# Variants of a minibinder against the DolP BON domain

The target was the BON domain of the outer membrane lipoprotein DolP from Haemophilus influenzae.

Target sequence: KDSWLTTQVKSKMFVDGRVKATDVKVISENGEVFLLGNVTQSQANAAADIASKISGVKKVIKVFKYLD

Starting binder sequence: SVAQDIAAFAQIVKDFHRDAQKVIKKGLSANKTRSLIVGIFETALAGLEEIMNKNPGEDKLRDLADKKDKIADPVIDYVEGLN

This is the structural model for those sequences.
Amino acid sequence: KDSWLTTQVKSKMFVDGRVKATDVKVISENGEVFLLGNVTQSQANAAADIASKISGVKKVIKVFKYLD
Amino acid sequence: SVAQDIAAFAQIVKDFHRDAQKVIKKGLSANKTRSLIVGIFETALAGLEEIMNKNPGEDKLRDLADKKDKIADPVIDYVEGLN
């Protein structure tokens, strides 16, 4: 639905490098970003931090399964 | 203008794809390849973000952003698979 916001989140994760963009499924709608995947808590925190700093993101919802 | 910004968006995506392929074809180490492509990607993304911020709600740009994902995703997959 919010394809540009999804693109920005994925791209910023790729550039940042603390978590692989391919390990996180990003779903964005109405400024709310859902982050899904099987990652460590540290990786989940990095992904959420990255997403939260993007202009237009109103809320980040972490829907991860933690590996640690 | 919006038309100029649409053309600029498309050009940034084209330039990104060309430049990324040039890097991949060089046969450099995994670390050098990742560093160069991340740099190219970051520059392209900044340009795309500027265009999108100037033109909120423009449907043509959203369509182009969807196409950019199809071009960018194979590059991301390739780079993130390097070890």

Every structure and every shift in binding described here was computed, and none was measured.

Trial 1. We begin with R34L+A65L+K68S+V79M. In the starting binder, our first baseline, R34 grazed target F14, V79 rested against it, A65 touched target W4, and K68 hydrogen-bonded to target S11. The prediction classed this mutant as strongly affinity-reducing. It could not be placed reliably on the target. Larger side chains at 65 and 79 may have crowded the interface, but no single change could be blamed.

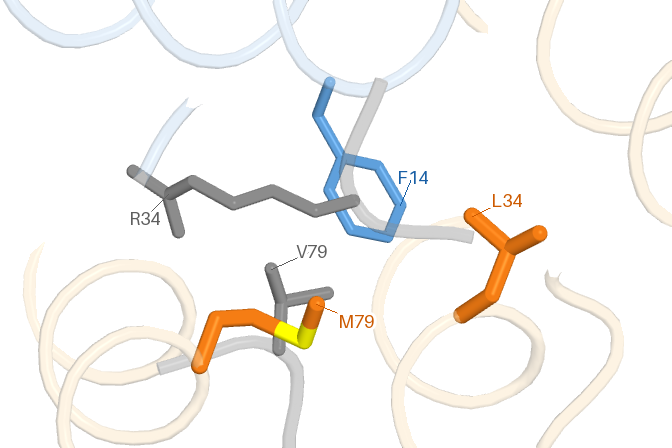
V79M and R34L near target F14, with the old binder laid onto the new pose, old side chains in gray, new ones in orange and the target in blue. The close-ups each come from a single predicted structure, whose polar contacts are dashed; some don't hold up in repeat predictions, and the text doesn't count them.

Trial 2. Next came E49Y+D69R+I76R. Binder E49 lay against target W4, hydrogen-bonded to Q8 and formed a salt bridge with K12; D69 hydrogen-bonded to target T7, and I76 touched target F14. For this binder, the combination was predicted to hinder binding severely. No dependable pose emerged. Removing acids and adding arginines plausibly suited this lysine-bearing surface poorly.

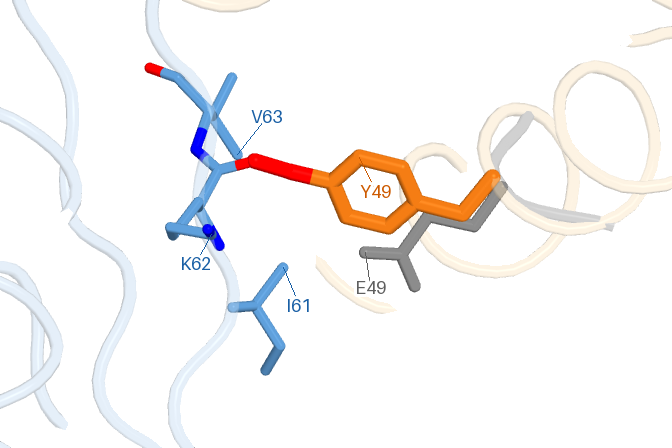
E49Y with target I61, K62 and V63, the old binder laid onto the new pose.

Trial 3. In A7K+E58N+D77E, binder A7 and E58 had no steady target contact, while D77 just reached target T22. Predicted engagement of the target intensified, and this variant became the baseline. E77 now packed against T22. Glutamate's extra methylene may have supplied the reach, although that change was not tested alone.

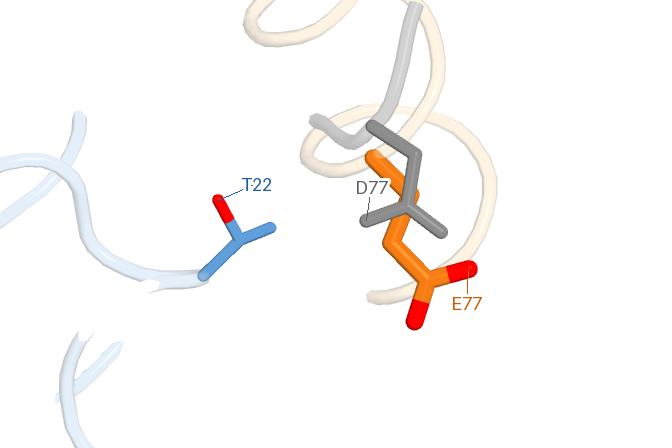
D77E beside target T22.

Trial 4. N83Q lengthened the binder's last residue, which brushed target K20. Introduced into the baseline, it produced a loss in predicted binding. Q83 held no steady contact. Farther off, binder L48 and E49 left target W4 and F41 left target S11, while L45 and R62 picked up target K12 and K1, respectively. A small shift across the interface may explain the cost.

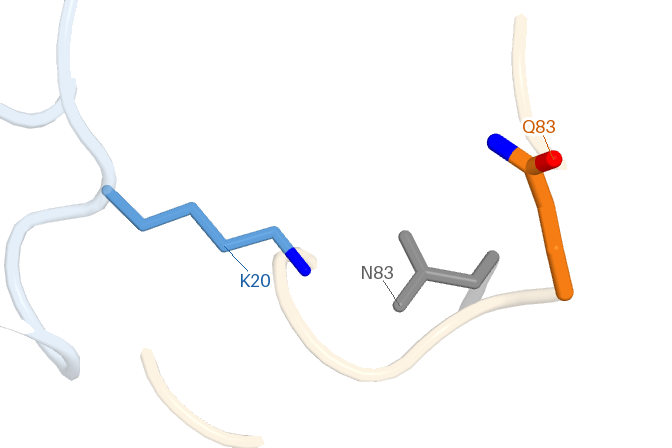
N83Q with target K20.

Trial 5. Now consider N31K+E42K+D69N. Binder N31 had no stable partner, E42 leaned on target V15, and D69 packed and hydrogen-bonded with target T7. The computed classification was strongly affinity-reducing, with no trustworthy pose. Each change made the binder more positive, so repulsion from the target's lysines was one possible cause.

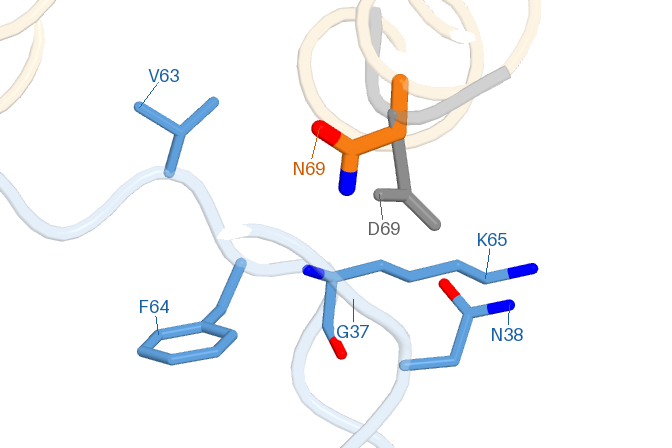
D69N with target G37, N38, V63, F64 and K65, the old binder laid onto the new pose.

Trial 6. K7A+I37M+L48M+K68F restored alanine at a position away from the target and altered binder I37, L48 and K68, which then touched target F14, W4 and T7, respectively. For this binder, the set was predicted to help binding greatly, and it became the baseline. M37, M48 and F68 kept those same partners. Binder R34 gained a hydrogen bond to the backbone of target V15, while V38 lost target F14. Flexible methionines may have fitted the aromatic rings better, and phenylalanine may have covered T7 without burying a charge, but the credit belonged to the group.

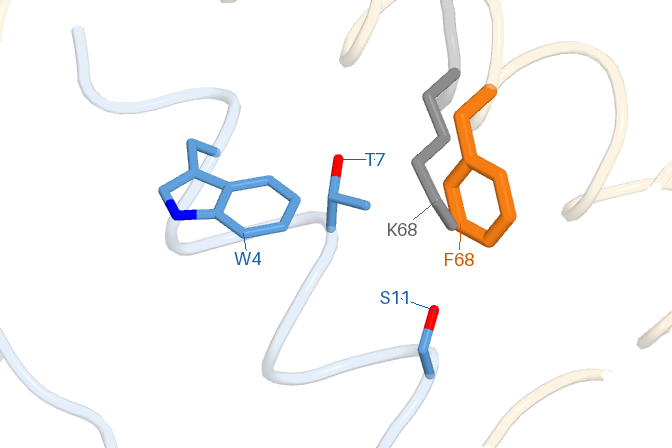
K68F among target W4, T7 and S11.

Trial 7. E50K reversed a charge on the binder's second helix, at a position with no lasting target contact. Modelled engagement persisted essentially unchanged, and the baseline stayed. K50 found no partner either, which probably explained the tolerance, although binder D69 lost a salt bridge to target K10.

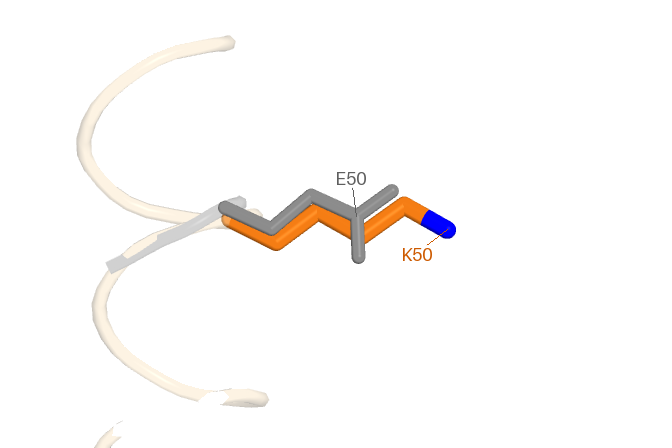
E50K, with no target residue close enough to be drawn.

Trial 8. Of the binder residues changed in V13T+E49A+K67A, only E49 steadily met the target, packing on W4 and pairing with K12. Introduced into the baseline, these changes produced no net change in predicted binding and were not kept. A49 still touched W4 but could not form the salt bridge. Binder R62 and A65 gained contacts around target S3 and T7, while D66 lost its bond to target S3 and D69 its bridge to target K10. The K12 pairing thus seemed dispensable, or at least replaceable.

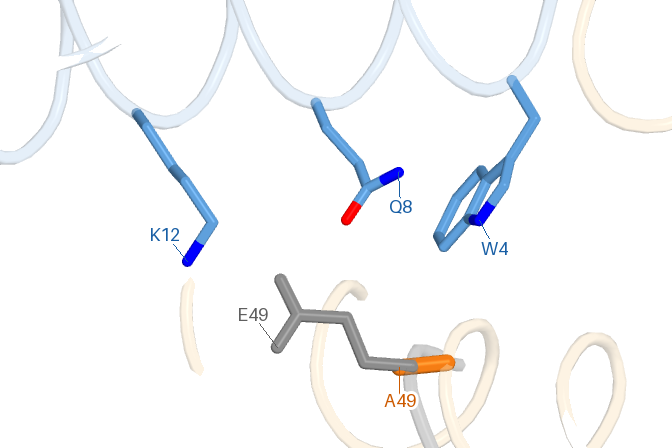
E49A with target W4, Q8 and K12.

Trial 9. We turn to R34N+M37I+M48I+E80D. Binder R34 hydrogen-bonded to the backbone of target F14 and V15, and the methionines met target F14 and W4. Binder E80 packed against target F14, K20 and A21 and hydrogen-bonded along K20 to T22. This mutant was classed as strongly affinity-reducing in the prediction. N34 lost the backbone bonds; D80 kept its hydrogen bonds but no longer packed on F14 or A21. Both isoleucines retained their partners, and some packing appeared elsewhere. Shorter reach at 34 and 80 was a plausible cause, as was the stiffer shape of isoleucine.

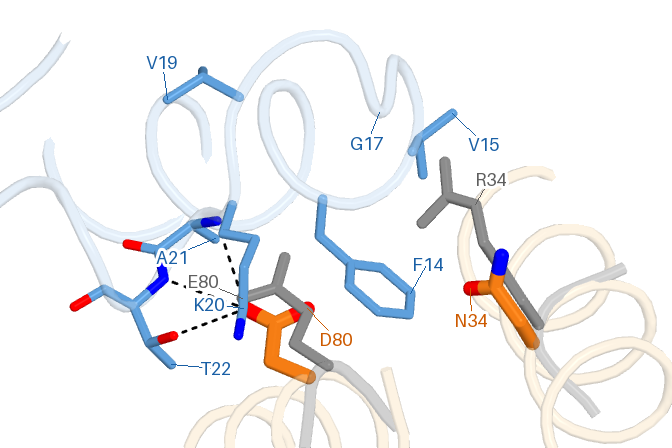
E80D and R34N with target F14, V15, G17 and V19 to T22.

Trial 10. D69N came alone this time. Binder D69 packed and hydrogen-bonded with target T7 and formed a salt bridge with K10. For this binder, the change was expected to hinder binding. The modelled pose was different, with N69 hydrogen-bonding to target K12 and touching V15. Since asparagine is nearly the same size as aspartate, the charged carboxylate probably helped hold the binder in register.

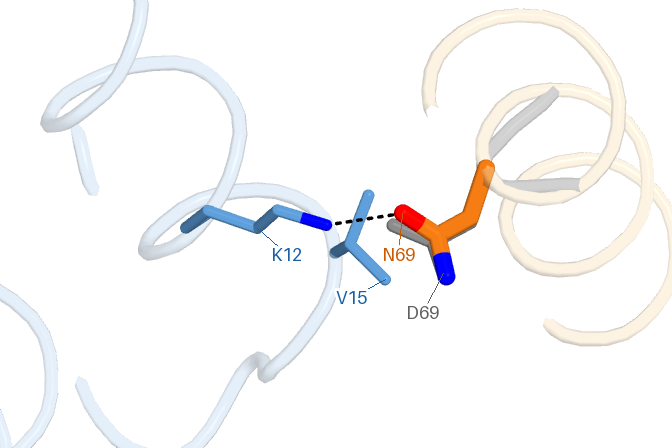
D69N with target K12 and V15, the old binder laid onto the new pose.

Trial 11. In A65F+F68S+I76W+E80R, the old binder residues touched, in order, target W4, T7, F14, and the patch formed by F14 and K20 to T22. Predicted engagement waned sharply, and the binder's placement became uncertain. Bulky rings at 65 and 76, a lost ring at 68 and a reversed charge at 80 could each have contributed.

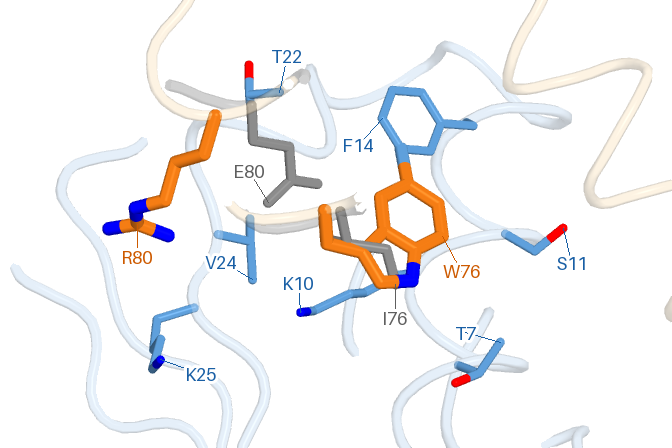
E80R and I76W with target residues including K10, F14 and T22, the old binder laid onto the new pose.

Trial 12. N58E returned glutamate to a binder loop position that had no regular contact with the target. Introduced into the baseline, it produced a slight gain in predicted binding and was carried forward. E58 made no steady contact either, though binder D66 now packed on target S3 and I76 on target K10. Any benefit was presumably indirect.

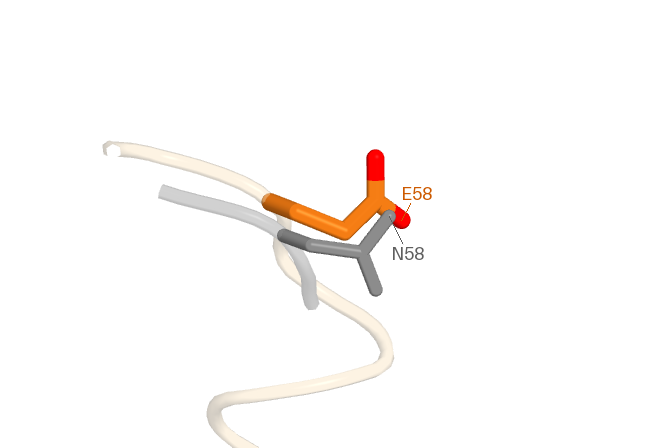
N58E, with no target residue near enough to be shown.

Trial 13. R34Y replaced the binder arginine that hydrogen-bonded to the backbone of target F14 and V15. The computed classification was affinity-neutral, so the baseline kept arginine. Y34 preserved those bonds and packed against F14, while binder R62 gained a salt bridge to target D2. Position 34 apparently needed no positive charge, since another long hydrogen-bond donor served about as well.

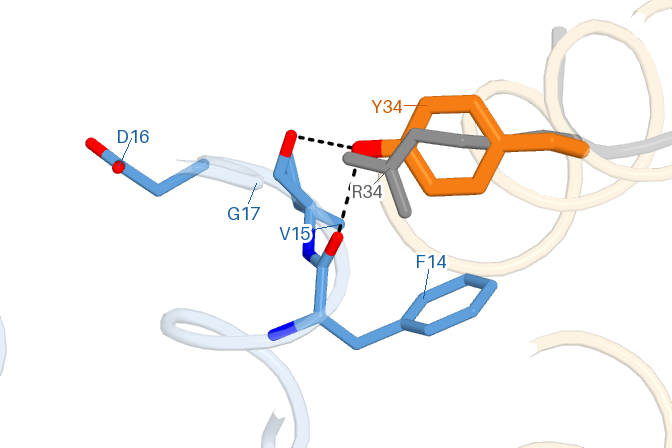
R34Y beside target F14, V15, D16 and G17.

Trial 14. R34N+E42L+L45N+M48V ran along the binder's second helix, where R34 bonded to the target backbone and E42, L45 and M48 touched target V15, S11 and W4, respectively. For this binder, the changes were predicted to hinder binding greatly. There was no reliable pose to inspect, but shortening 34 and 48 and making 45 polar may have weakened this face of the helix.

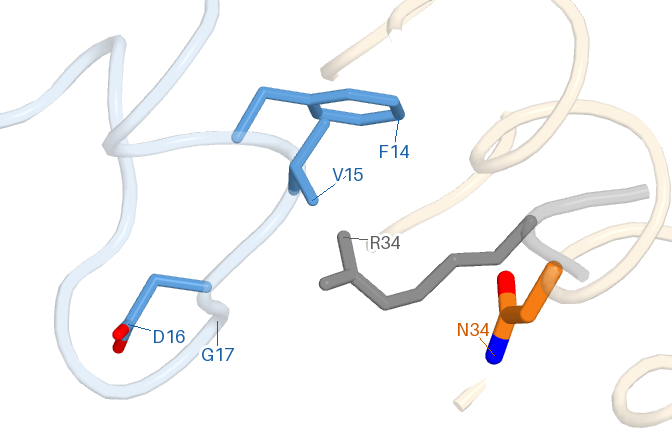
R34N with target F14, V15, D16 and G17.

Trial 15. In L45Y+E49Q+M52I, binder L45 had rested on target S11, E49 and M52 had touched target W4, and E49 had also paired with target K12. Modelled engagement waned markedly. Y45 packed on target W4, Q8 and K12 and hydrogen-bonded to Q8; Q49 and I52 kept W4, but the salt bridge disappeared. Binder D66, D69 and I76 lost their packing on target S3, T7 and K10. Because losing that bridge had been tolerated in trial 8, a likelier explanation was that the tyrosine pushed the third helix away, or that I52 fitted poorly.

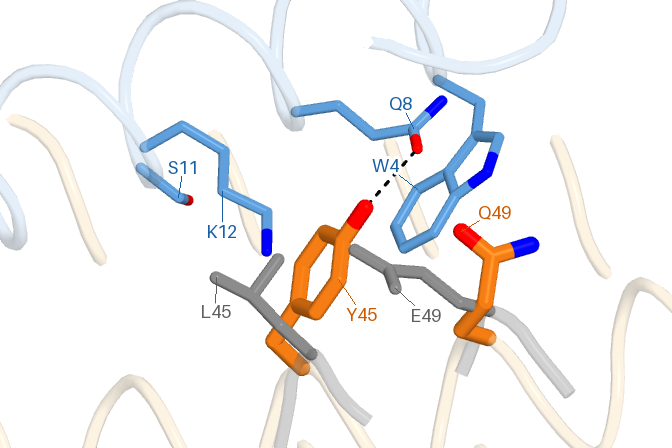
L45Y and E49Q with target W4, Q8, S11 and K12.

The best design overall was the baseline from trial 12. It differed from the start by I37M+L48M+K68F+D77E, had a confidently modelled interface, and ranked far higher in predicted binding.

Final binder sequence: SVAQDIAAFAQIVKDFHRDAQKVIKKGLSANKTRSLMVGIFETALAGMEEIMNKNPGEDKLRDLADKFDKIADPVIEYVEGLN

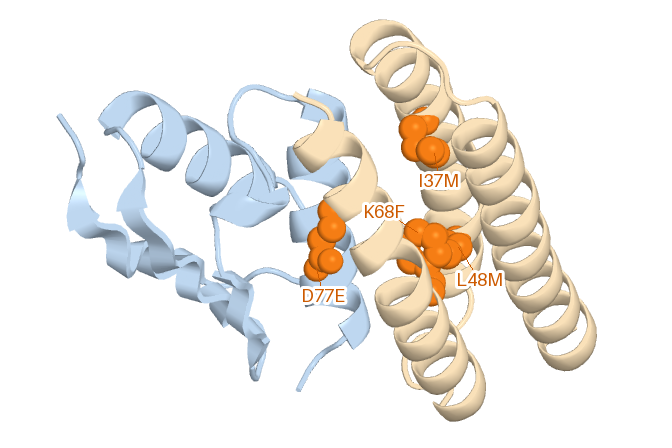
The whole final complex, with the target in pale blue, the binder in pale orange and the side chains that differ from the start as orange spheres.

So what did this target want from a binder? The predictions favored nonpolar cover for its aromatic residues, supplied by the binder's second and third helices. Binder M37, F41, I76 and V79 surrounded target F14, while M48, M52 and the small A65 met target W4. Between them, binder F68 and L45 covered target T7 and S11. The methionines at 37 and 48 and the phenylalanine at 68 were favored as a set.

Around that core, the predictions favored acids at binder 69 and 73 facing target K10, glutamates at 77 and 80 reaching the target's K20 to T22 stretch, and a long donor, arginine or tyrosine, at 34. Binder position 50 tolerated a charge reversal, and 49 tolerated alanine alongside other changes. The clearest things to avoid were neutralizing D69 and lengthening N83 to glutamine. With less certainty about the individual changes, the predictions also disfavored adding positive charge to the binding face, putting bulky rings at 45, 65 or 76, and shortening the side chains at 34, 48 and 80.